# A nanobody against a DUF504 protein

The target is a DUF504 domain-containing protein from Archaea: MARLSKAKRVKRRWVGVRLKREPDREYLESEIQYLIPDSDLRLYDLQKDGQYSIAIIRVPLPDLPRFRMVSEECEWIEPLTTSGKIRLVRERLSIPKPPRRR

Our starting nanobody, numbered sequentially rather than by an antibody scheme: DVQLVESGGGLVQAGGSLRLSCAASGFTLSSVLTYWGRQAPGKGREWVSGIKRKGGKTAYASSVKGRFTISRDNAKNTLYLQMNNLKPEDTALYYCAKVVVSGGIALYYWGQGTQVTVSS

Here is the predicted structure of the unmutated complex.
């Protein structure tokens, strides 16, 4: 059981990723949980970028090294950049604001 | 049949060292991603360390980095965790896991664990 008590705050990081397919958001939210089933991964941004998609996933800091190891074994997701501030990830990936639907 | 059998646990004083072993059978250890995890009494599972199948790249939880070392002996099909400078908060049931990523899904296979108790 990976879930911590709500009285404890766990530091988080935002990871920008490239996706090699066009996922709908609900499907992608389910898929990322299967990478680390006992972690509190959360999907933030998702948008198309040419022939692939760009997304931002919030990862609890203790799980970041494991997230990178698992995603590197995964063919459909590629970690690109990580920051403690989501705005820096958006800037590095040139993600426009507000997020687009689709 | 896939089996993972941990050993090497025990009672050790703070500051001491232990080396845990995880003997794998039913699969080739170097063909998959493998982990060490732990679970302290009354707490959830905590990932400790991992080693990739190819290239042998390792990663560690911040709480153990610099004190613990994961390694793999492919000839013996065995995963190791060298634990140095042990602290009472390292007290936990330690288990190894086989992790197979296929089709975007990570499948985890866990051993039964070996108990490590660190006294002050």

All structures and binding effects here are computed, not measured, and may be mistaken.

## The CDR3 loop

We begin with three substitutions in the nanobody's CDR3: Val101→Ala, Gly103→Asp and Tyr108→Gly. The variant is predicted to bind more weakly. In the starting design, Val101 rests against the target's Glu73 and Cys74, while Tyr108 meets target Pro37 and hydrogen-bonds to the backbone of Leu35. Trimming both side chains may cost those contacts, but the variant cannot be placed reliably, so we can't assign blame. The starting design remains the current lead.

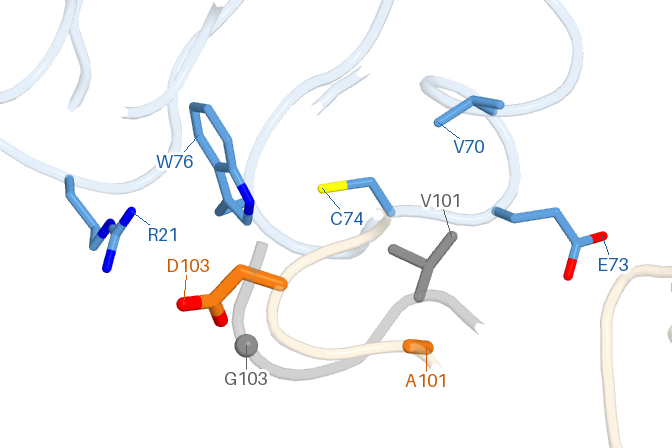
Val101→Ala and Gly103→Asp, with old side chains in gray, new ones in orange, and target residues including Glu73, Cys74 and Trp76 in blue. Each close-up shows one of several predicted models, with close polar atoms joined by dashes; only those that persist from model to model count as bonds in the text.

In the same loop, we take Gly104→Leu and Ile105→Arg. Predicted affinity increases sharply. Where glycine only brushed the surface, leucine sits against the target's Glu31, Trp76 and Ile77. Arginine keeps isoleucine's contact with target Tyr34 and adds a salt bridge to Glu31. Both nonpolar burial and charge pairing plausibly help, and we carry the pair forward as the current lead.

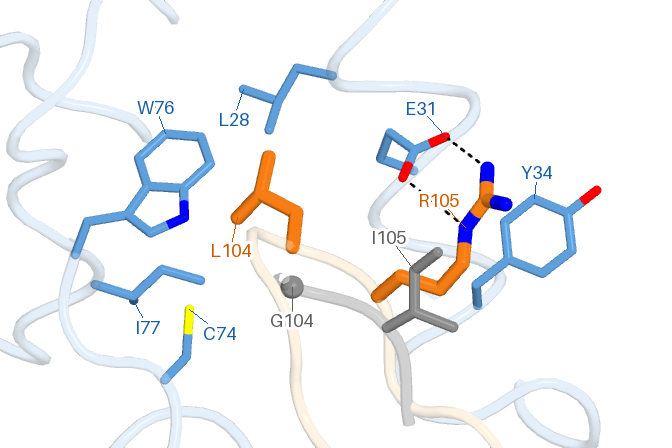
Gly104→Leu and Ile105→Arg beside target Glu31, Tyr34, Trp76 and Ile77.

## CDR2 and CDR3 along the target's helices

The next step combines Gly50→Pro and Lys57→Leu in CDR2 with Tyr108→Thr in CDR3. The result is a large predicted loss. Gly50 and Lys57 had only grazed target Met69, while Tyr108 lay against target Pro37. Proline may strain the backbone, but without a dependable model of this complex, that is only a guess.

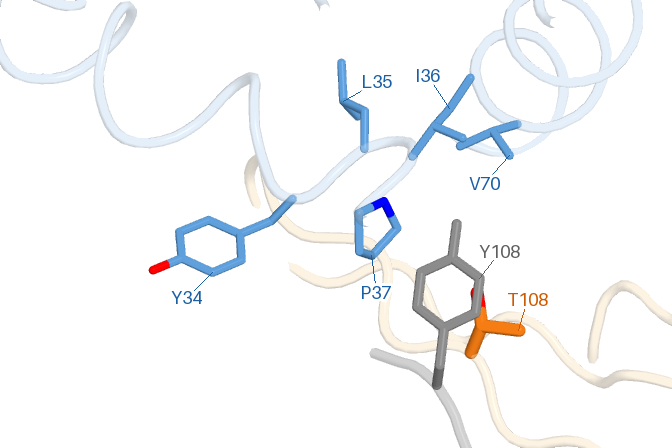
Tyr108→Thr near target Leu35, Ile36 and Pro37.

Now consider Gly50→Phe, Ala59→Leu and Leu104→Met. Together they are predicted to diminish binding greatly. Both enlarged CDR2 residues touch the target's Arg66 and Met69, and Leu59 also reaches its Pro65. However, the nanobody's Tyr35 loses Arg66 and its Trp47 loses Pro65, as though the added bulk had shifted the fit. Methionine, meanwhile, keeps target Trp76 but trades Glu31 and Ile77 for Arg21, Pro23 and Tyr27. Notice that new contacts can come at the expense of old ones.

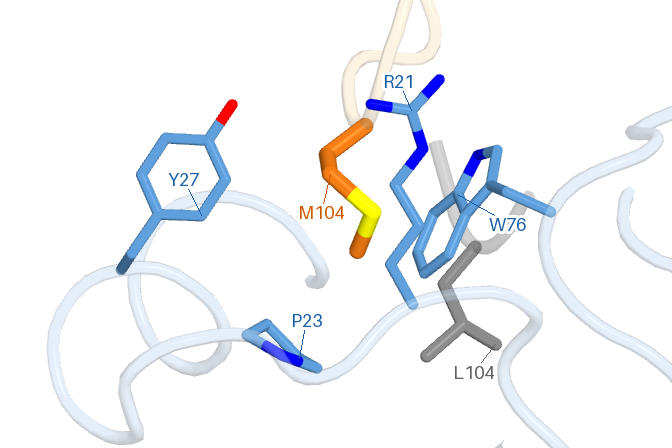
Leu104→Met, with the old binder laid onto the new pose, among target Arg21, Pro23, Tyr27 and Trp76.

What about Ala106→Phe alone, in CDR3? Predicted affinity decreases. Alanine touches target Leu35 and makes a backbone-to-backbone hydrogen bond with Tyr34. Phenylalanine keeps Leu35 and reaches target Val70 and Cys74, but the hydrogen bond disappears. Making room for the ring probably pulls the two backbones out of alignment.

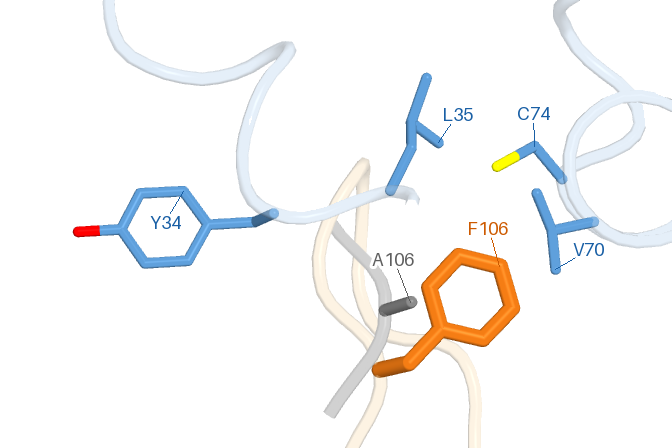
Ala106→Phe with target Tyr34, Leu35, Val70 and Cys74.

We then pair Gly50→Val with Ala106→Tyr, and the nanobody is predicted to bind much more weakly. Tyrosine loses both the backbone bond to target Tyr34 and the packing against Leu35. Valine does meet target Met69, and the nanobody's Arg53 and Lys57 gain contacts, but its Leu33, Tyr35 and Val101 all give some up. Either enlarged residue could be unsettling the interface.

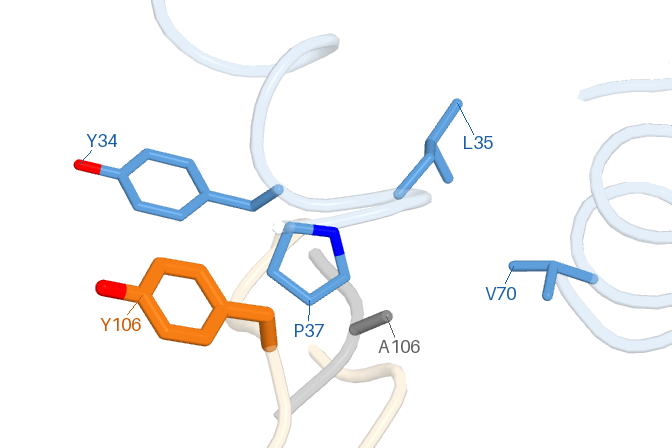
Ala106→Tyr with target Tyr34, Leu35, Pro37 and Val70.

## The tip of CDR3

Our next substitutions are Gly103→Glu and Leu104→Tyr, which bring a predicted loss. Position 103, previously only in light contact, gains a backbone hydrogen bond to target Trp76. Tyrosine hydrogen-bonds to target Arg21 and lies against Tyr27, Glu31 and Trp76, but lacks leucine's contact with Ile77. The contacts don't readily explain the loss, though burying more polar groups may cost more than the new bonds repay.

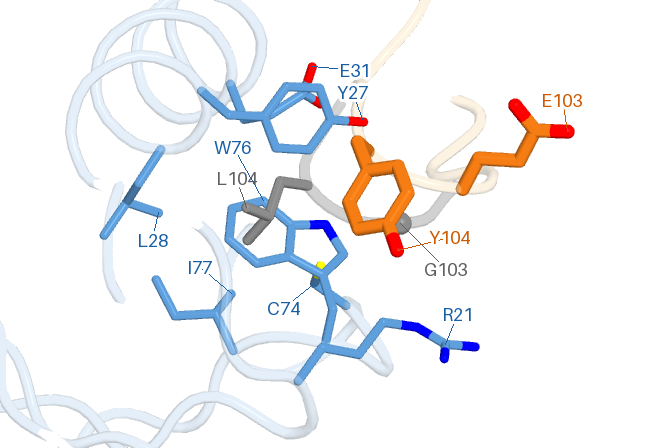
Gly103→Glu and Leu104→Tyr among target Arg21, Tyr27, Glu31, Trp76 and Ile77.

A related step brings Gly103→Asp, Leu104→Tyr and Ala106→Ser. This set is predicted to diminish binding. Aspartate, like glycine before it, hardly engages the target. Tyrosine meets target Tyr27 and Glu31 without leucine's packing on Trp76 and Ile77. Serine preserves the backbone bond to target Tyr34 but lets go of Leu35, and the nanobody's Val101 loses target Glu73. Poorer packing across the loop is a reasonable explanation.

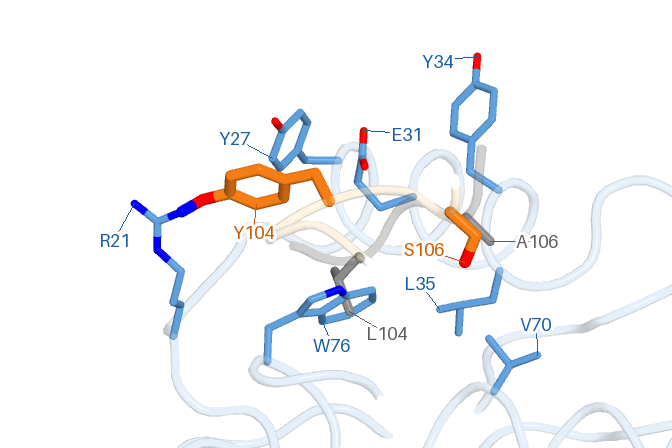
Leu104→Tyr and Ala106→Ser beside target Tyr27, Glu31, Tyr34 and Leu35.

## CDR1 and CDR2 around target Met69

Back in CDR2, we make Gly50→Trp by itself. Predicted affinity decreases steeply. Glycine just skims target Met69, and with tryptophan no trustworthy bound arrangement emerges. The likely lesson is that a glycine making little contact need not mark room for a large side chain.

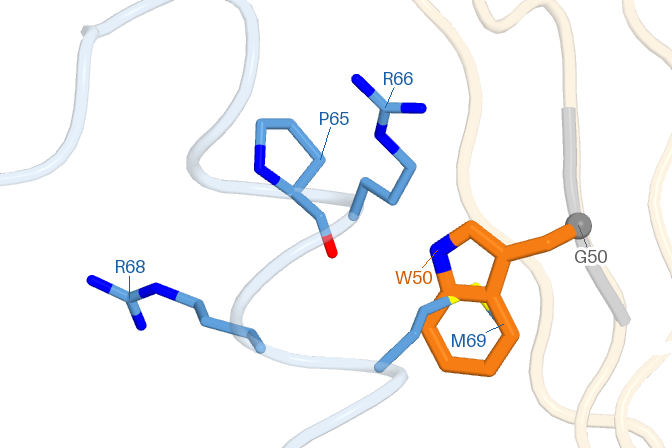
Gly50→Trp, with the variant laid onto the earlier design's pose, near target Pro65, Arg66, Arg68 and Met69.

Next come Tyr35→Val in CDR1 and Lys57→Gln in CDR2. Predicted affinity is essentially unchanged. Valine gives up tyrosine's packing against target Arg66, while glutamine, much like lysine, stays at the fringe, near target Met69 and Glu72. Neither original side chain seems essential in this setting, but we keep the current lead.

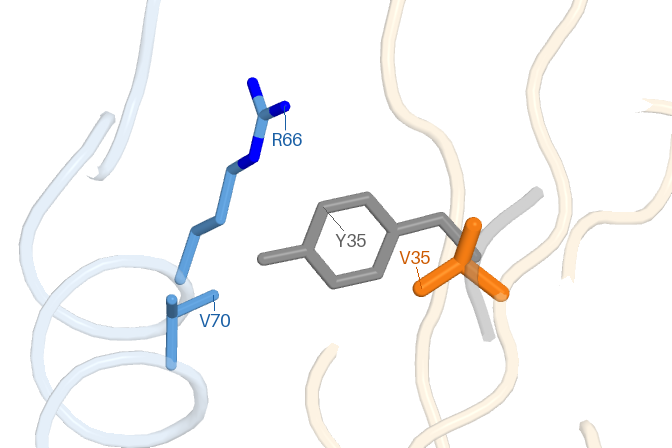
Tyr35→Val beside target Arg66 and Val70.

Also in CDR1, we try Leu33→Arg. The variant is predicted to bind far more weakly. Leucine nestles against the target's Met69 and Glu73, a helical turn apart. You might expect arginine to pair with that glutamate, yet the modelling settles on no convincing complex. This spot probably needs compact nonpolar packing, which a long, charged side chain would disrupt.

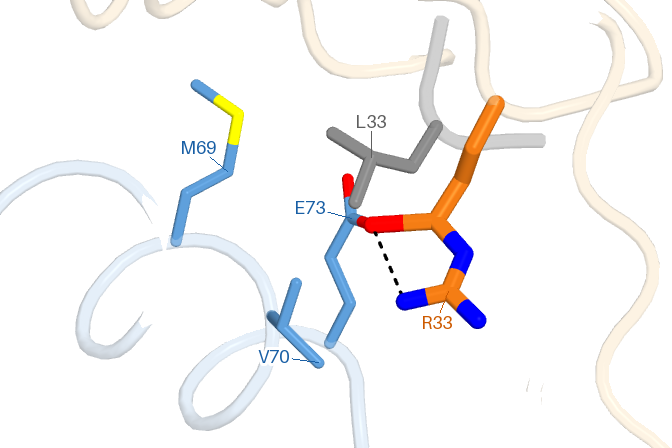
Leu33→Arg with target Met69, Val70 and Glu73.

Now take Gly50→Ser alone. It is predicted to diminish binding. Serine makes no more of target Met69 than glycine does, and over in CDR3, Leu104 loses target Ile77. The local contacts offer no clear cause. Since even this small side chain carries a cost, glycine may matter for the shape or close fit of CDR2.

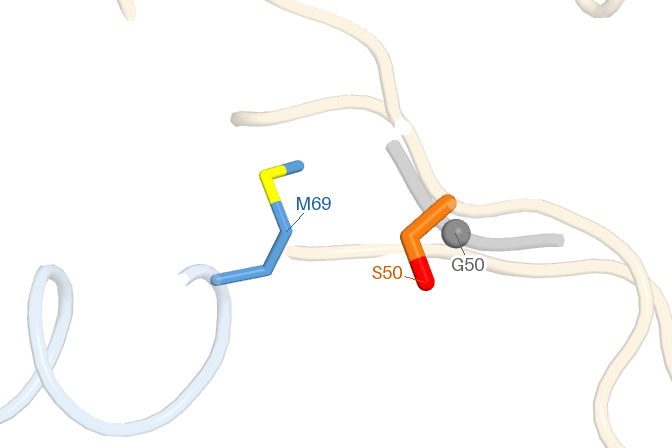
Gly50→Ser next to target Met69.

With Tyr35→Gln, predicted affinity stays about level, and the current lead stands. Glutamine finds no stable partner to replace tyrosine's contact with target Arg66. We have now seen both a nonpolar and a polar replacement tolerated, which suggests that the ring's packing contributes little.

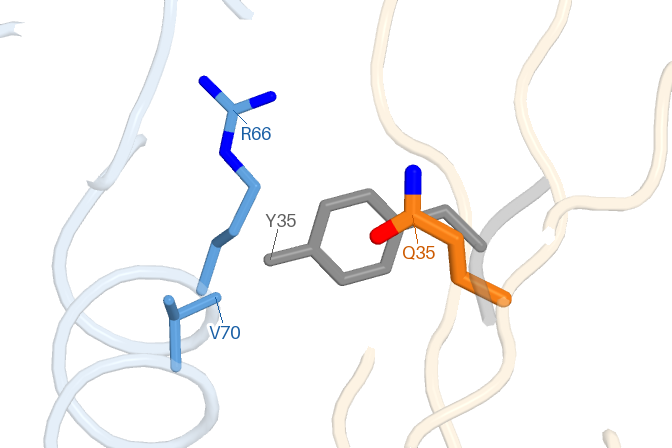
Tyr35→Gln beside target Arg66 and Val70.

## The loops facing target Glu72, Trp76 and Arg66

This step joins Lys52→Gln and Lys54→Asn in CDR2 with Leu104→Phe in CDR3. The combination is predicted to boost binding. Glutamine replaces lysine's salt bridge to target Glu72 with a hydrogen bond, bonds to the backbone of Met69 and adds packing against Glu73. Position 54 has no lasting contact before or after.

Phenylalanine keeps target Trp76 and Ile77 and, in this model, exchanges Glu31 for Leu19, Arg21, Pro23, Tyr27 and Leu28, a largely nonpolar patch that should suit its ring. Elsewhere in the nanobody, Arg53 gains a backbone hydrogen bond to target Glu73, Val101 loses touch with that residue, and Lys57 forms a salt bridge with target Glu72. We can't divide the credit, and all three substitutions enter the current lead.

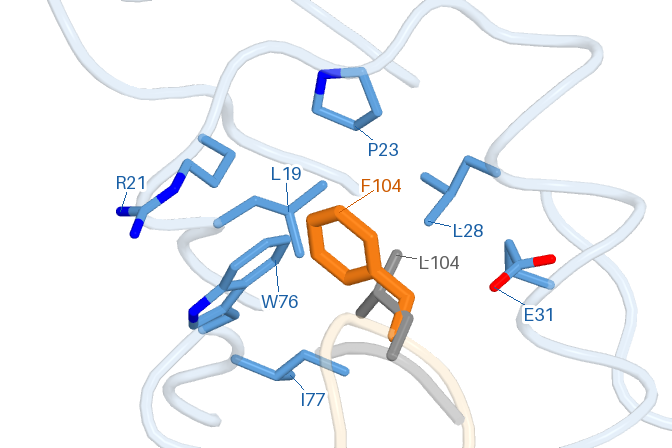
Leu104→Phe among target Leu19, Pro23, Leu28, Trp76 and Ile77.

Further along CDR3, we make Tyr108→Glu. The nanobody is predicted to bind more tightly. Glutamate gives up tyrosine's hydrogen bond to the backbone of target Leu35, but still meets Pro37 and adds a salt bridge to Arg66. The nanobody's Val101 also regains target Glu73. Pairing with the positive charge appears to be worth more than the old bond, and this substitution joins the current lead.

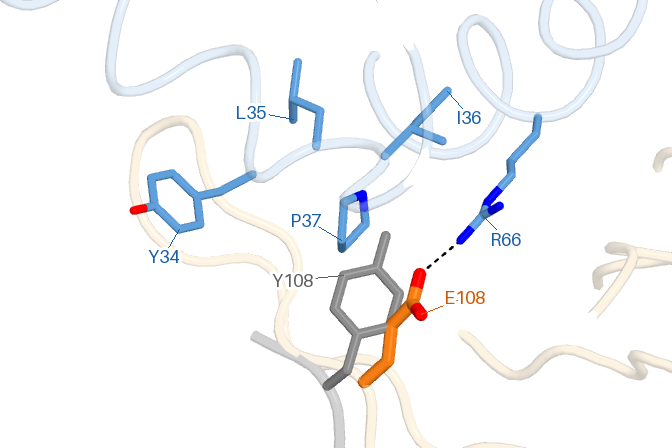
Tyr108→Glu with target Leu35, Pro37 and Arg66.

What happens with Phe104→Gly, which restores the starting residue? We get a predicted loss. In the current lead, the ring contacts the target's Pro23, Tyr27, Leu28, Glu31, Trp76 and Ile77, whereas glycine makes only glancing contact. Because this substitution comes alone, it is our most direct evidence that filling the patch helps.

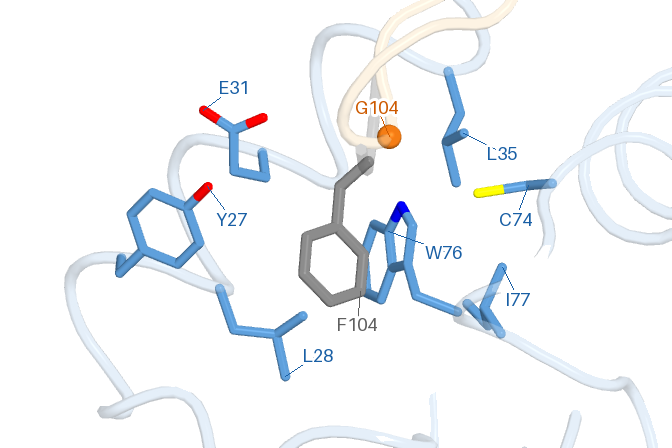
Phe104→Gly among target Tyr27, Leu28, Glu31, Trp76 and Ile77.

We move to Gly50→Ser, Phe104→Tyr and Arg105→Gly. Predicted affinity decreases greatly. No reliable placement is found, so we have to reason from the old contacts. Removing arginine takes away the salt bridge to target Glu31 and the packing against Tyr34. Tyrosine brings a hydroxyl to a mostly nonpolar patch, and serine at 50 was already unfavorable alone. Any of them may contribute.

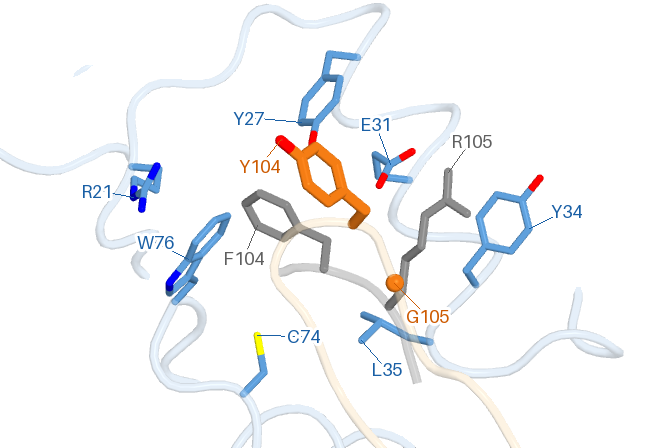
Phe104→Tyr and Arg105→Gly, with the variant laid onto the earlier design's pose, near target Tyr27, Glu31, Tyr34 and Trp76.

Across CDR1 and CDR2, we combine Tyr35→Asp, Gly50→Ser and Lys57→His. This variant is predicted to bind more weakly. Aspartate scarcely reaches target Arg66, where tyrosine had packed. Serine and histidine both settle against target Met69, but the salt bridge from position 57 to target Glu72 becomes a hydrogen bond. The nanobody's Gln52 loses its bond to the Met69 backbone and its packing on target Glu73, and Arg53 loses its backbone bond there. CDR2's polar network seems to loosen, and we keep the current lead.

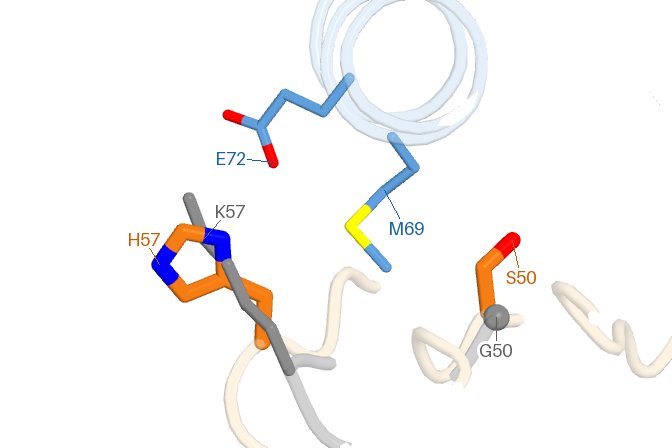
Lys57→His and Gly50→Ser beside target Met69 and Glu72.

## The whole interface

Our best design carries Lys52→Gln, Lys54→Asn, Gly104→Phe, Ile105→Arg and Tyr108→Glu. It is predicted to bind far more tightly than the starting nanobody, with moderate confidence in the modelled interface.

Here is its sequence: DVQLVESGGGLVQAGGSLRLSCAASGFTLSSVLTYWGRQAPGKGREWVSGIQRNGGKTAYASSVKGRFTISRDNAKNTLYLQMNNLKPEDTALYYCAKVVVSGFRALEYWGQGTQVTVSS

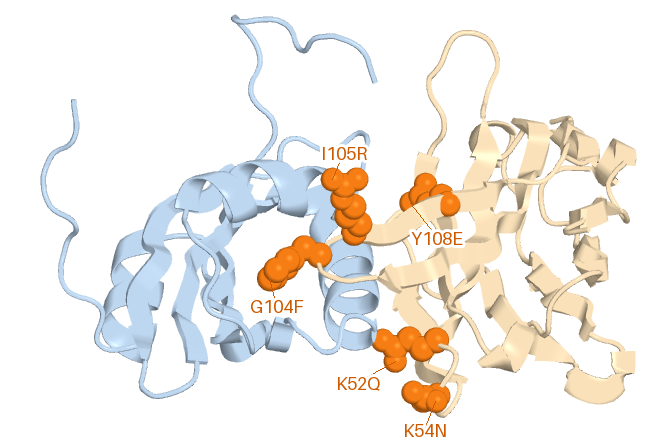
The final complex, with the target in pale blue, the nanobody in pale orange, and side chains that differ from the start as orange spheres.

So what does this target want from a binder? In CDR3, the predictions favor a large nonpolar residue at 104, with phenylalanine filling the patch around target Trp76 and Ile77. They favor complementary charges nearby: glutamate at 108 for target Arg66, and arginine at 105 for target Glu31, although that arginine is never tested alone. A small alanine at 106 preserves both the backbone bond to target Tyr34 and the packing against Leu35.

Along the target helix bearing Met69, Glu72 and Glu73, the predictions favor a nanobody with leucine at 33 and glycine at 50, while Gln52, Arg53 and Lys57 supply hydrogen bonds and salt bridges. Position 35 appears more forgiving. The predictions argue against adding a side chain at 50, bulk at 106 or arginine at 33, and against emptying position 104. More tentatively, they also disfavor an acidic residue at 103 combined with tyrosine at 104.